# Antibody replacements around an arginine of a DUF4911 protein

One arginine stood out on the target, a DUF4911 domain-containing protein from Geobacteraceae. It projected from a helix toward both chains of an antibody Fv, forming a salt bridge with the heavy chain (HC) and hydrogen bonds with the light chain (LC) backbone. All structures and binding outcomes here were computed, and none came from an assay.

Target sequence: MYLTVTRYFRVSRREMVYLKFITEAYEGLLTVSTVDKTGGVVRISYPACSRQDADDLLRALAGEISLVETEPPPARANPIASSDSTMSPS

Starting Fv: VH: EVQLVESGGGLVQPGRSLRLSCTASGFTFSSYWMSWVRQAPGKGLEWVAEITTRLLLYYTEYAESVKGRFTISRDDSKSIVYLQMNSLRTEDTALYYCTRIDKVEIPSLGPSAYYMDVWGKGTTVTVSS VL: DIQMTQSPSSVSASVGDRVTITCRASQSIEIFLNWYQQKPGKAPKLLIYAASSLQSGVPSRFSGSGSGTDFTLTISSLQPEDFASYFCQQGYDSSWTFGGGTKVEME

Computed backbone of the complex, before any changes:
């Protein structure tokens, strides 16, 4: 089973640069997409089988940059576009 | 007591190189982002470069005016931040300050605010024929 | 780069005056604006971060306000030690920029 964990975070413009740099350096662990560039919301996705490592990285990053978890933007409230059966996003 | 002490400034000809050092004391150096800011004689402040921590893989950013010529680096074991300045130009003439970057999480689910809370006294670089 | 336009470039004032300095960003920087004070021959000193938060040890006569593109620094009753230059600085994106500075000098 390859369920995808999807989480949304509000970050500042400068923090988004660091987040993207770090997630690219950890190739294959996390996927970061900008879903609201004006409001500074990013979507972070990873396979459920990688959850422990991904959550550990995000927890460590929260010590350096502000990763404030948030709900999906209104335009992304459609559950068909995400594999959220193992997560409870709102 | 938190201190930043810059050194390595001097008089150099255009096209030459110079390396500045900033020695930090009184705080956990490896936990803070560091920066260089410069001030030309009688002029305002210009941010030059920043370097983050090991957790952020020492990510760096540069002002457009120095990109490709200057390199910021750090040695956490010695609590020193460096600025390697290559291909110096007369417009690089300035007093160079080392700064510590601190941050605070903004209430109500906001991102962190970043600011330079500690400054050194600076070291003077003069680029002149 | 985000341009920071600071005004006035200088102001002449007397001890006891209220002094207001403005800073305008070329695009919204939300609340990510800092204010620094620089006395002649000295390094800058942080006064205010996040538009309105006073740094520890800074007298309460200093206050900051604003969000988006327009910001102000106010000195409610100027003291002799407040004659200095003041700089705003945006911390919104990864390429920090300062305003041109405002020199507050004795009338």
């Amino acid at each position: 089973m390859y369920l995808t964990v999807t989480r949304y975070f509000r970050v500042s413009r400068r923090e988004m640069v660091y987040l993207k740099f770090i997630t690219e350096a950890y190739e294959g662990l996390l996927t970061v997409s900008t879903v609201d560039k004006t409001g500074g919301v990013v979507r972070i996705s990873y396979p459920a089988c990688s959850r422990q490592d991904a959550d550990d990285l995000l927890r460590a990053l929260a010590g350096e940059i502000s990763l404030v978890e948030t709900e999906p933007p209104p335009a992304r409230a459609n559950p068909i576009a995400s594999s959220d059966s193992t997560m409870s996003p709102s | 007591e938190v201190q930043l002490v810059e050194s390595g400034g001097g008089l150099v000809q255009p096209g030459r190189s110079l390396r500045l050092s900033c020695t930090a004391s009184g705080f956990t150096f490896s936990s803070y982002w560091m920066s260089w800011v410069r001030q030309a004689p009688g002029k305002g402040l210009e941010w030059v470069a920043e370097i983050t921590t090991r957790l952020l893989l020492y990510y760096t950013e540069y002002a457009e005016s120095v990109k490709g010529r200057f390199t910021i680096s750090r040695d956490d074991s010695k609590s020193i931040v460096y600025l390697q300045m290559n291909s110096l130009r007369t417009e690089d003439t300035a007093l160079y300050y080392c700064t510590r970057i601190d941050k605070v999480e903004i209430p109500s689910l906001g991102p962190s605010a970043y600011y330079m809370d500690v400054w050194g006294k600076g070291t003077t670089v003069t680029v002149s024929s | 780069d985000i341009q920071m336009t600071q005004s006035p470039s200088s102001v002449s004032a007397s001890v006891g005056d209220r002094v207001t300095i403005t800073c305008r960003a070329s695009q919204s920087i939300e609340i990510f604006l800092n204010w620094y004070q620089q006395k002649p021959g000295k390094a800058p000193k942080l006064l205010i971060y996040a538009a309105s938060s006073l740094q520890s040890g800074v007298p309460s006569r200093f206050s900051g306000s604003g969000s988006g593109t327009d910001f102000t620094l106010t000195i409610s009753s100027l003291q002799p030690e407040d004659f200095a230059s003041y700089f705003c600085q945006q911390g919104y994106d990864s390429s920090w920029t300062f305003g041109g500075g405002t020199k507050v000098e004795m009338e």

Antibody residues carry HC or LC and are numbered sequentially along each chain, while unprefixed residues belong to the target. That arginine, R14, paired with HC E50. Nearby, CDR-H2 covered a hydrophobic helix face made of V17, Y18, F21 and I22. Each candidate was built on the best design so far, the parent sequence, and compared with it.

## HC T53S + LC Y92S

HC T53 in CDR-H2 touched E64 and hydrogen-bonded to it. LC Y92 in CDR-L3 lay against R13, its backbone bonded to that of R14. The way I see it, the pair was a predicted gain for binding, and it became the parent sequence.

Both serines kept the old hydrogen bonds, and LC S92 added one to R13. The backbones of LC S28 and LC G91 also engaged R13 and R14, respectively. Less bulk may have let the loops settle around the arginines, though neither replacement was tested alone.

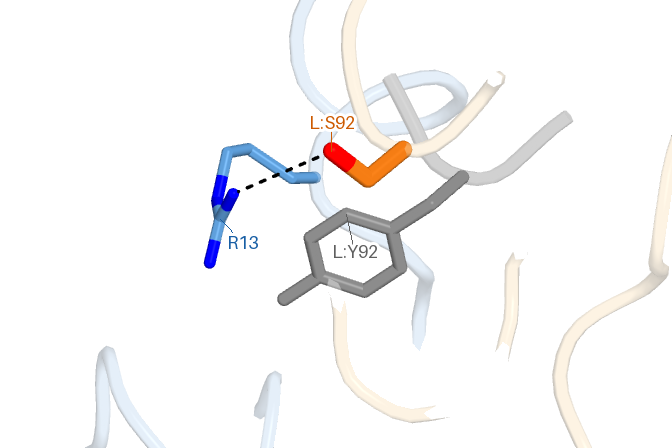
LC Y92S beside R13, with the old side chain gray, the new one orange and the target blue. Each close-up shows one of several predicted models, with close polar atoms joined by dashes; only those that persist from model to model count as bonds in the text.

## HC Y59D + HC Y114F

HC Y59 covered V17, Y18 and F21, while HC Y114 in CDR-H3 rested on R14 and E15 and hydrogen-bonded to the latter. For this variant, the predicted strength of binding shrank sharply, and it was dropped.

No reliable pose emerged. A carboxylate probably suited the hydrophobic face poorly, and phenylalanine lacks the hydroxyl for bonding to E15.

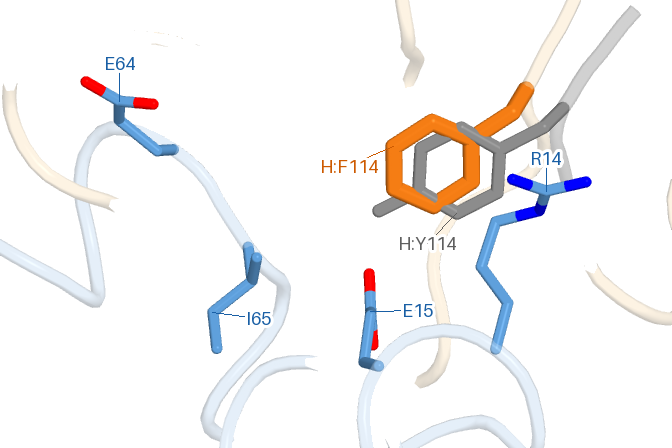
HC Y114F with R14, E15, E64 and I65.

## HC E50Y + HC Y114K

HC E50 held the salt bridge to R14 and a hydrogen bond to Y18, and HC Y114 spanned R14 and E15. The pair was evaluated for its effect on modelled binding, and the call was unfavorable.

HC Y50 still bonded to Y18 but gave up R14. HC K114 formed a salt bridge with E15 and reached the E64 backbone. Those contacts apparently could not repay stripping R14 of both a countercharge and an aromatic neighbor.

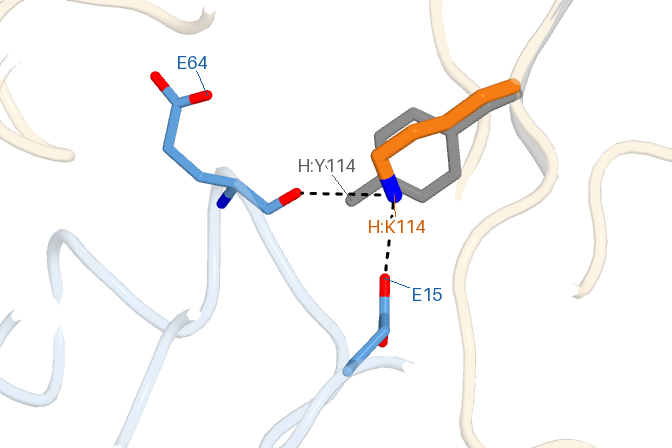
HC Y114K with E15 and E64, the old binder superimposed on the new pose.

## HC T52L + HC Y114K

HC T52 in CDR-H2 touched Y18, and lysine again replaced the tyrosine lying over R14 and E15. I read this combination as a loss for predicted binding.

HC L52 still touched Y18 and HC K114 paired with E15, but the ring's contact with R14 was gone. Two setbacks sharing the lysine cast suspicion on it, without isolating it.

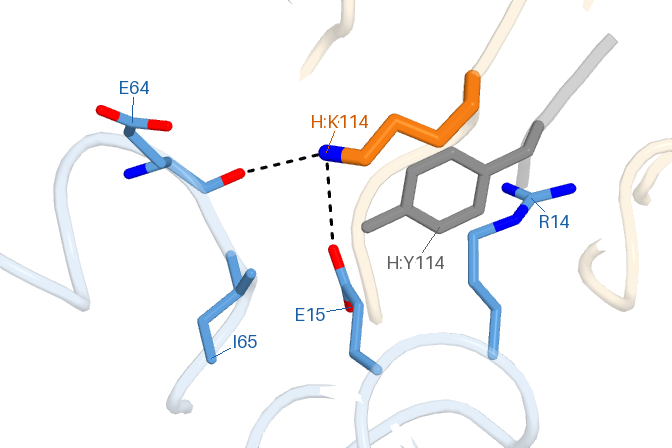
HC Y114K with R14, E15, E64 and I65.

## LC S94M + LC S95E

In CDR-L3, LC S94 touched V17, and LC S95 made a backbone hydrogen bond to R14. The computed strength of binding persisted at about the same level, so the parent sequence stayed.

LC M94 spread across R14, V17 and Y18, whereas LC E95 found no lasting partner. Better packing may have been offset by the lost bond.

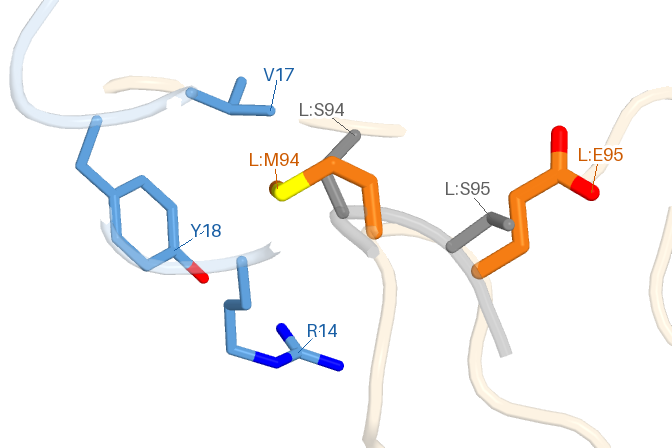
LC S94M + LC S95E with R14, V17 and Y18.

## HC L57G + HC E105A

HC L57 in CDR-H2 leaned on I22, and HC E105 in CDR-H3 only grazed S66. The call on predicted binding was strongly unfavorable.

The complex could not be placed with confidence. Glycine removes a hydrophobic side chain and loosens the backbone, which could have unsettled CDR-H2, but the alanine may have contributed too.

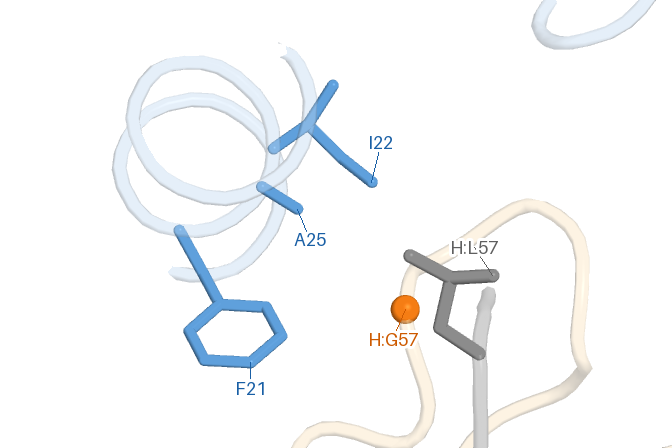
HC L57G with F21, I22 and A25.

## HC P111Q

HC P111 in CDR-H3 sat against R10, V11 and S12, where a target strand runs into a loop. As I see it, HC P111Q was a non-event for modelled binding, and it was not kept.

Glutamine touched only S12, and HC S112 lost its backbone bond to E15. The proline's broader packing seemed dispensable.

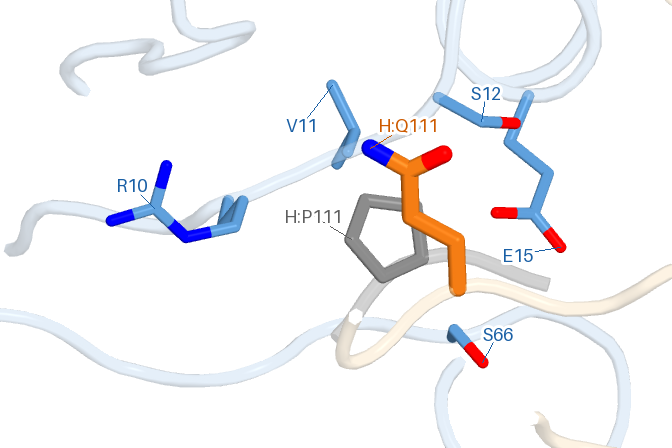
HC P111Q with R10, V11, S12, E15 and S66.

## LC S94W

The small LC S94, next to V17, gave way to tryptophan. For this variant, the expected strength of binding shrank.

Despite its size, the indole touched only V17. It was probably too bulky and rigid to fit toward R14 and Y18 as methionine had.

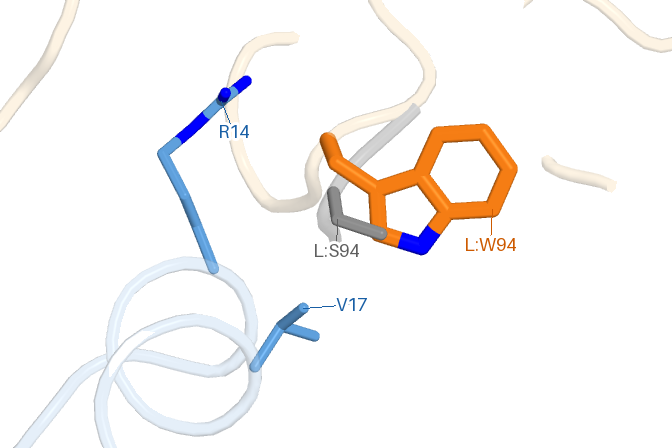
LC S94W with R14 and V17.

## HC P111N

Asparagine replaced the proline lying along R10, V11 and S12. The verdict on computed binding was unfavorable.

HC N111 touched S12 and hydrogen-bonded to it, while the HC S112 backbone bond to E15 disappeared. Glutamine had lost the same contacts without a clear penalty, so the contacts did not explain the difference.

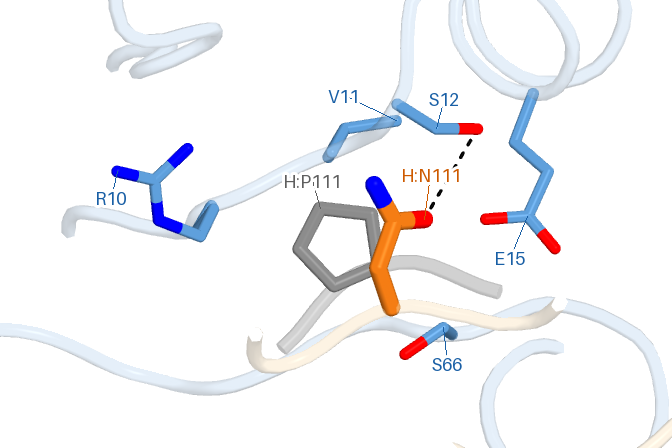
HC P111N with R10, V11, S12, E15 and S66.

## LC S94V

Valine took the place of LC S94, whose packing partner was V17. To my eye, this was a gain for predicted binding, and it entered the parent sequence.

LC V94 contacted R14, V17 and Y18. A compact, branched hydrocarbon likely filled the space among them better than serine, without tryptophan's bulk. Methionine had reached the same residues, but its companion replacement may have hidden any benefit.

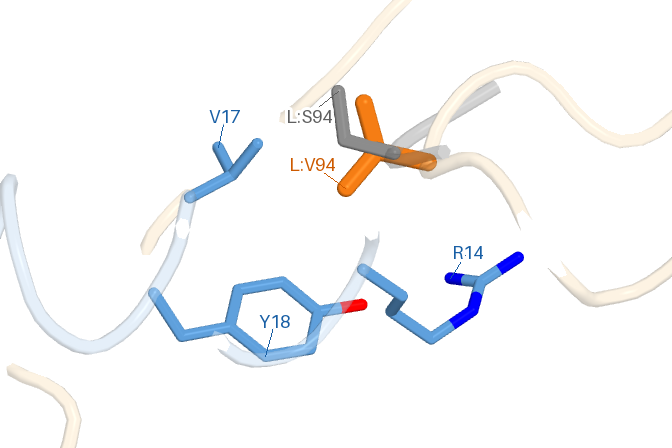
LC S94V with R14, V17 and Y18.

## HC L55M + HC P111G

HC L55 in CDR-H2 lay on the helix carrying A60, L61 and E64, and HC P111 still met R10, V11 and S12. For this variant, the modelled strength of binding grew, and both replacements were carried forward.

Methionine kept the leucine's partners. Glycine hardly touched the target, but neighboring HC G110 gained a backbone-to-backbone bond with S12, and HC K103 bonded to the E64 backbone. A more flexible CDR-H3 may have seated better, although methionine's share remained unknown.

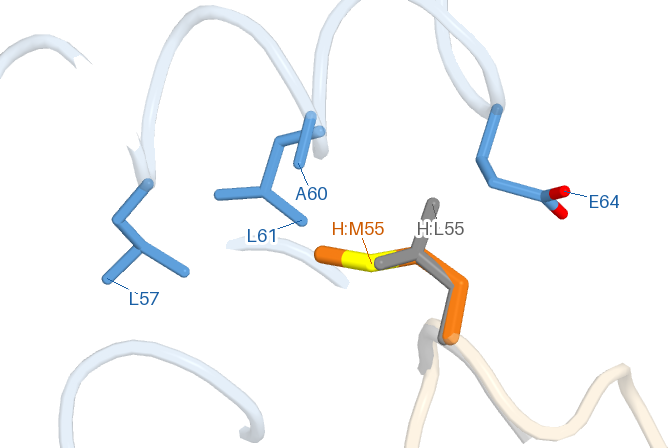
HC L55M with L57, A60, L61 and E64.

## LC Q27D

LC Q27 in CDR-L1 only brushed R13. Aspartate was evaluated there, and the call on predicted binding was neutral, leaving the parent sequence unchanged.

LC D27 stayed just as marginal and formed no salt bridge. An opposite charge at the rim probably offers little unless it is held close to its partner.

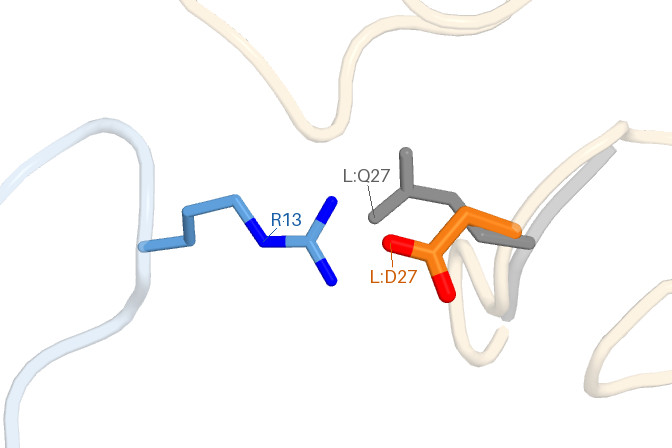
LC Q27D with R13.

## HC Y114N + LC S92D

HC Y114 covered R14 and E15, while LC S92 bonded to R13 and the R14 backbone. The way I see it, the pair was a loss for computed binding.

LC D92 gained a salt bridge to R13, but both it and LC G91 lost their backbone bonds to R14, which HC N114 scarcely reached. Once more, a new ion pair seemed a poor trade for a looser hold on R14.

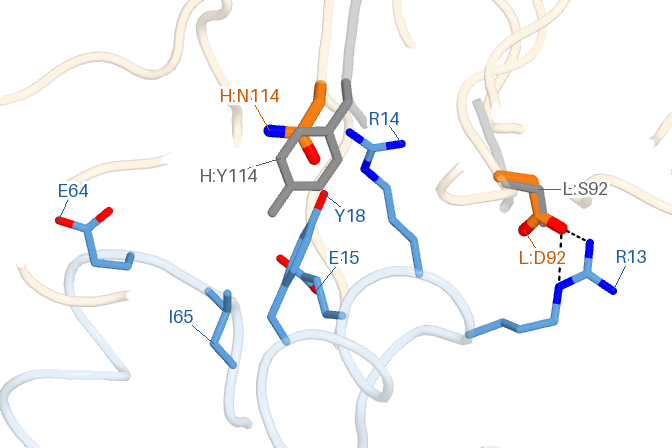
HC Y114N + LC S92D with R13, R14, E15, Y18, E64 and I65.

## LC V94Y

LC V94 nestled among R14, V17 and Y18. With tyrosine there, the predicted strength of binding fell.

Only the V17 contact survived. This echoed tryptophan and suggested a recess too tight for large aromatic rings.

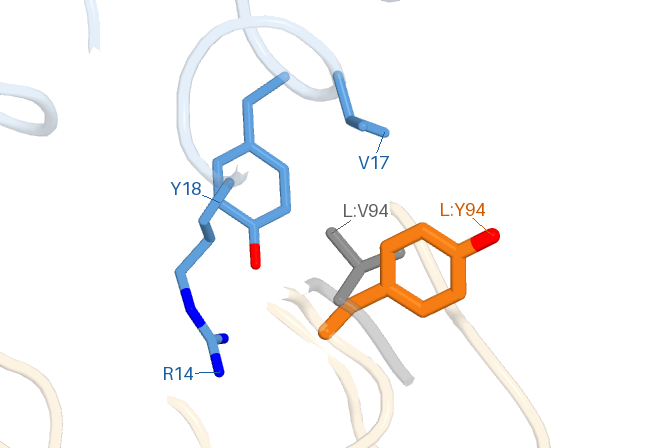
LC V94Y with R14, V17 and Y18.

## LC S28L

LC S28 in CDR-L1 held R13 through a backbone hydrogen bond. The call on expected binding was neutral, and leucine was not adopted.

LC L28 made the same bond, presumably because a main-chain contact depends little on the side chain attached.

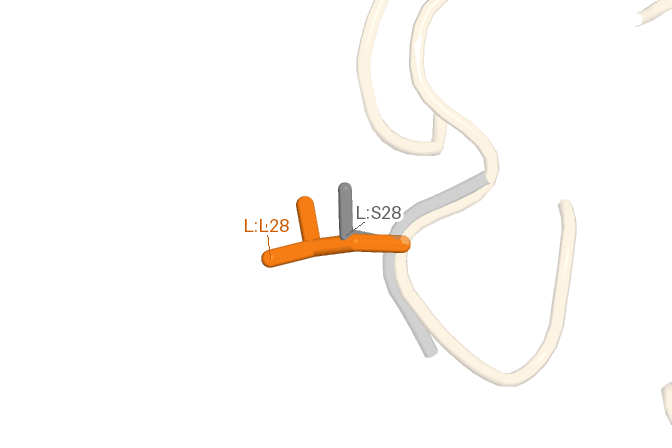
LC S28L, with no target residue near enough to be drawn.

## HC W33F + HC Y59H

HC W33 in CDR-H1 pressed on Y18 and hydrogen-bonded to E64, while HC Y59 covered V17, Y18 and F21. I read the pair as a non-event for predicted binding, and the parent sequence stood.

Both smaller rings kept Y18, and histidine also kept F21. Their links to E64 and V17 lapsed, but HC K103 formed a salt bridge with E64. Retained ring packing may explain why this candidate fared better than the one containing HC Y59D.

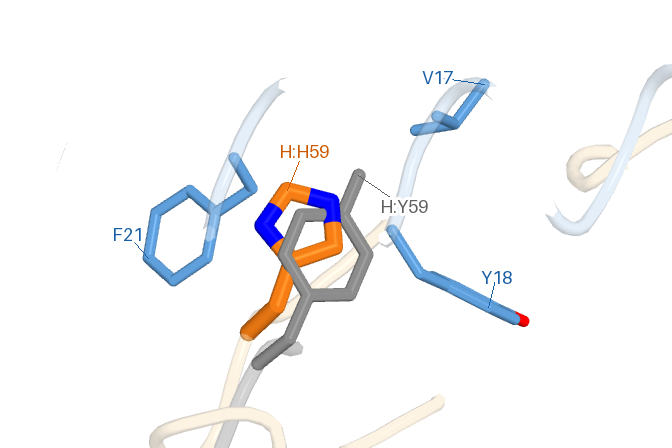
HC Y59H with V17, Y18 and F21.

## HC E105Q + LC S92Q

HC E105 by now touched S66 and hydrogen-bonded to it, and LC S92 engaged R13 and R14. For this variant, the modelled strength of binding held roughly steady, and neither replacement was kept.

HC Q105 stayed against S66 and bonded to the A62 backbone, while LC Q92 merely skimmed R14. A new salt bridge from HC K103 to E64 may have helped balance the light chain's losses.

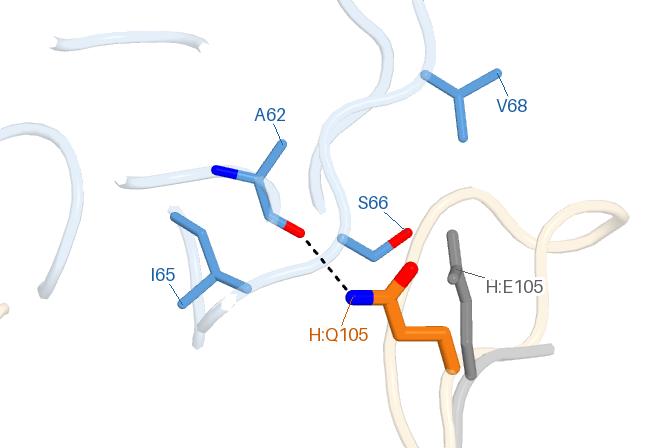
HC E105Q with A62, I65, S66 and V68.

## HC T53S + HC L55M + HC P111G + LC Y92S + LC S94V

The best design overall combined these replacements. Its predicted binding was far better than that of the starting Fv, and its interface was modelled with confidence.

Final Fv: VH: EVQLVESGGGLVQPGRSLRLSCTASGFTFSSYWMSWVRQAPGKGLEWVAEITSRMLLYYTEYAESVKGRFTISRDDSKSIVYLQMNSLRTEDTALYYCTRIDKVEIPSLGGSAYYMDVWGKGTTVTVSS VL: DIQMTQSPSSVSASVGDRVTITCRASQSIEIFLNWYQQKPGKAPKLLIYAASSLQSGVPSRFSGSGSGTDFTLTISSLQPEDFASYFCQQGSDVSWTFGGGTKVEME

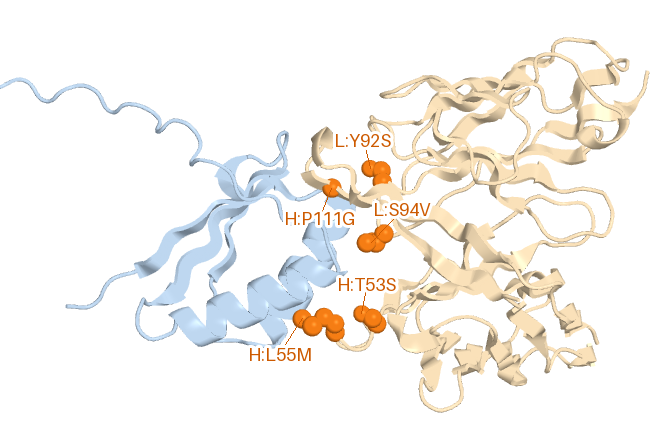
The whole final complex, with the target pale blue, the binder pale orange and side chains that differ from the start as orange spheres.

## What this target wants from a binder

The predictions favored enclosing R14, with a carboxylate at HC 50, tyrosine at HC 114, tryptophan at LC 96 and backbone bonds from LC 91 to LC 93. Every candidate that replaced HC Y114 fared worse, even with a new salt bridge, though each carried a second replacement. The cleanest lesson came from LC 94, where compact, hydrophobic valine was favored and large aromatics were not.

On the helix face from V17 to I22, the predictions favored rings at HC 33 and HC 59, with smaller ones tolerated, alongside the leucines at HC 56 and HC 57. The steepest declines came from pairs that put aspartate or glycine on this face, making both choices worth avoiding there.

Around E64, the favored design offered a small hydroxyl at HC 53, a flexible hydrophobe at HC 55 and lysine at HC 103. It also placed serine at LC 92 by R13 and glycine at HC 111 by S12, each supported only as part of a pair. At the CDR-L1 rim, neither added charge nor added bulk made much difference to predicted binding.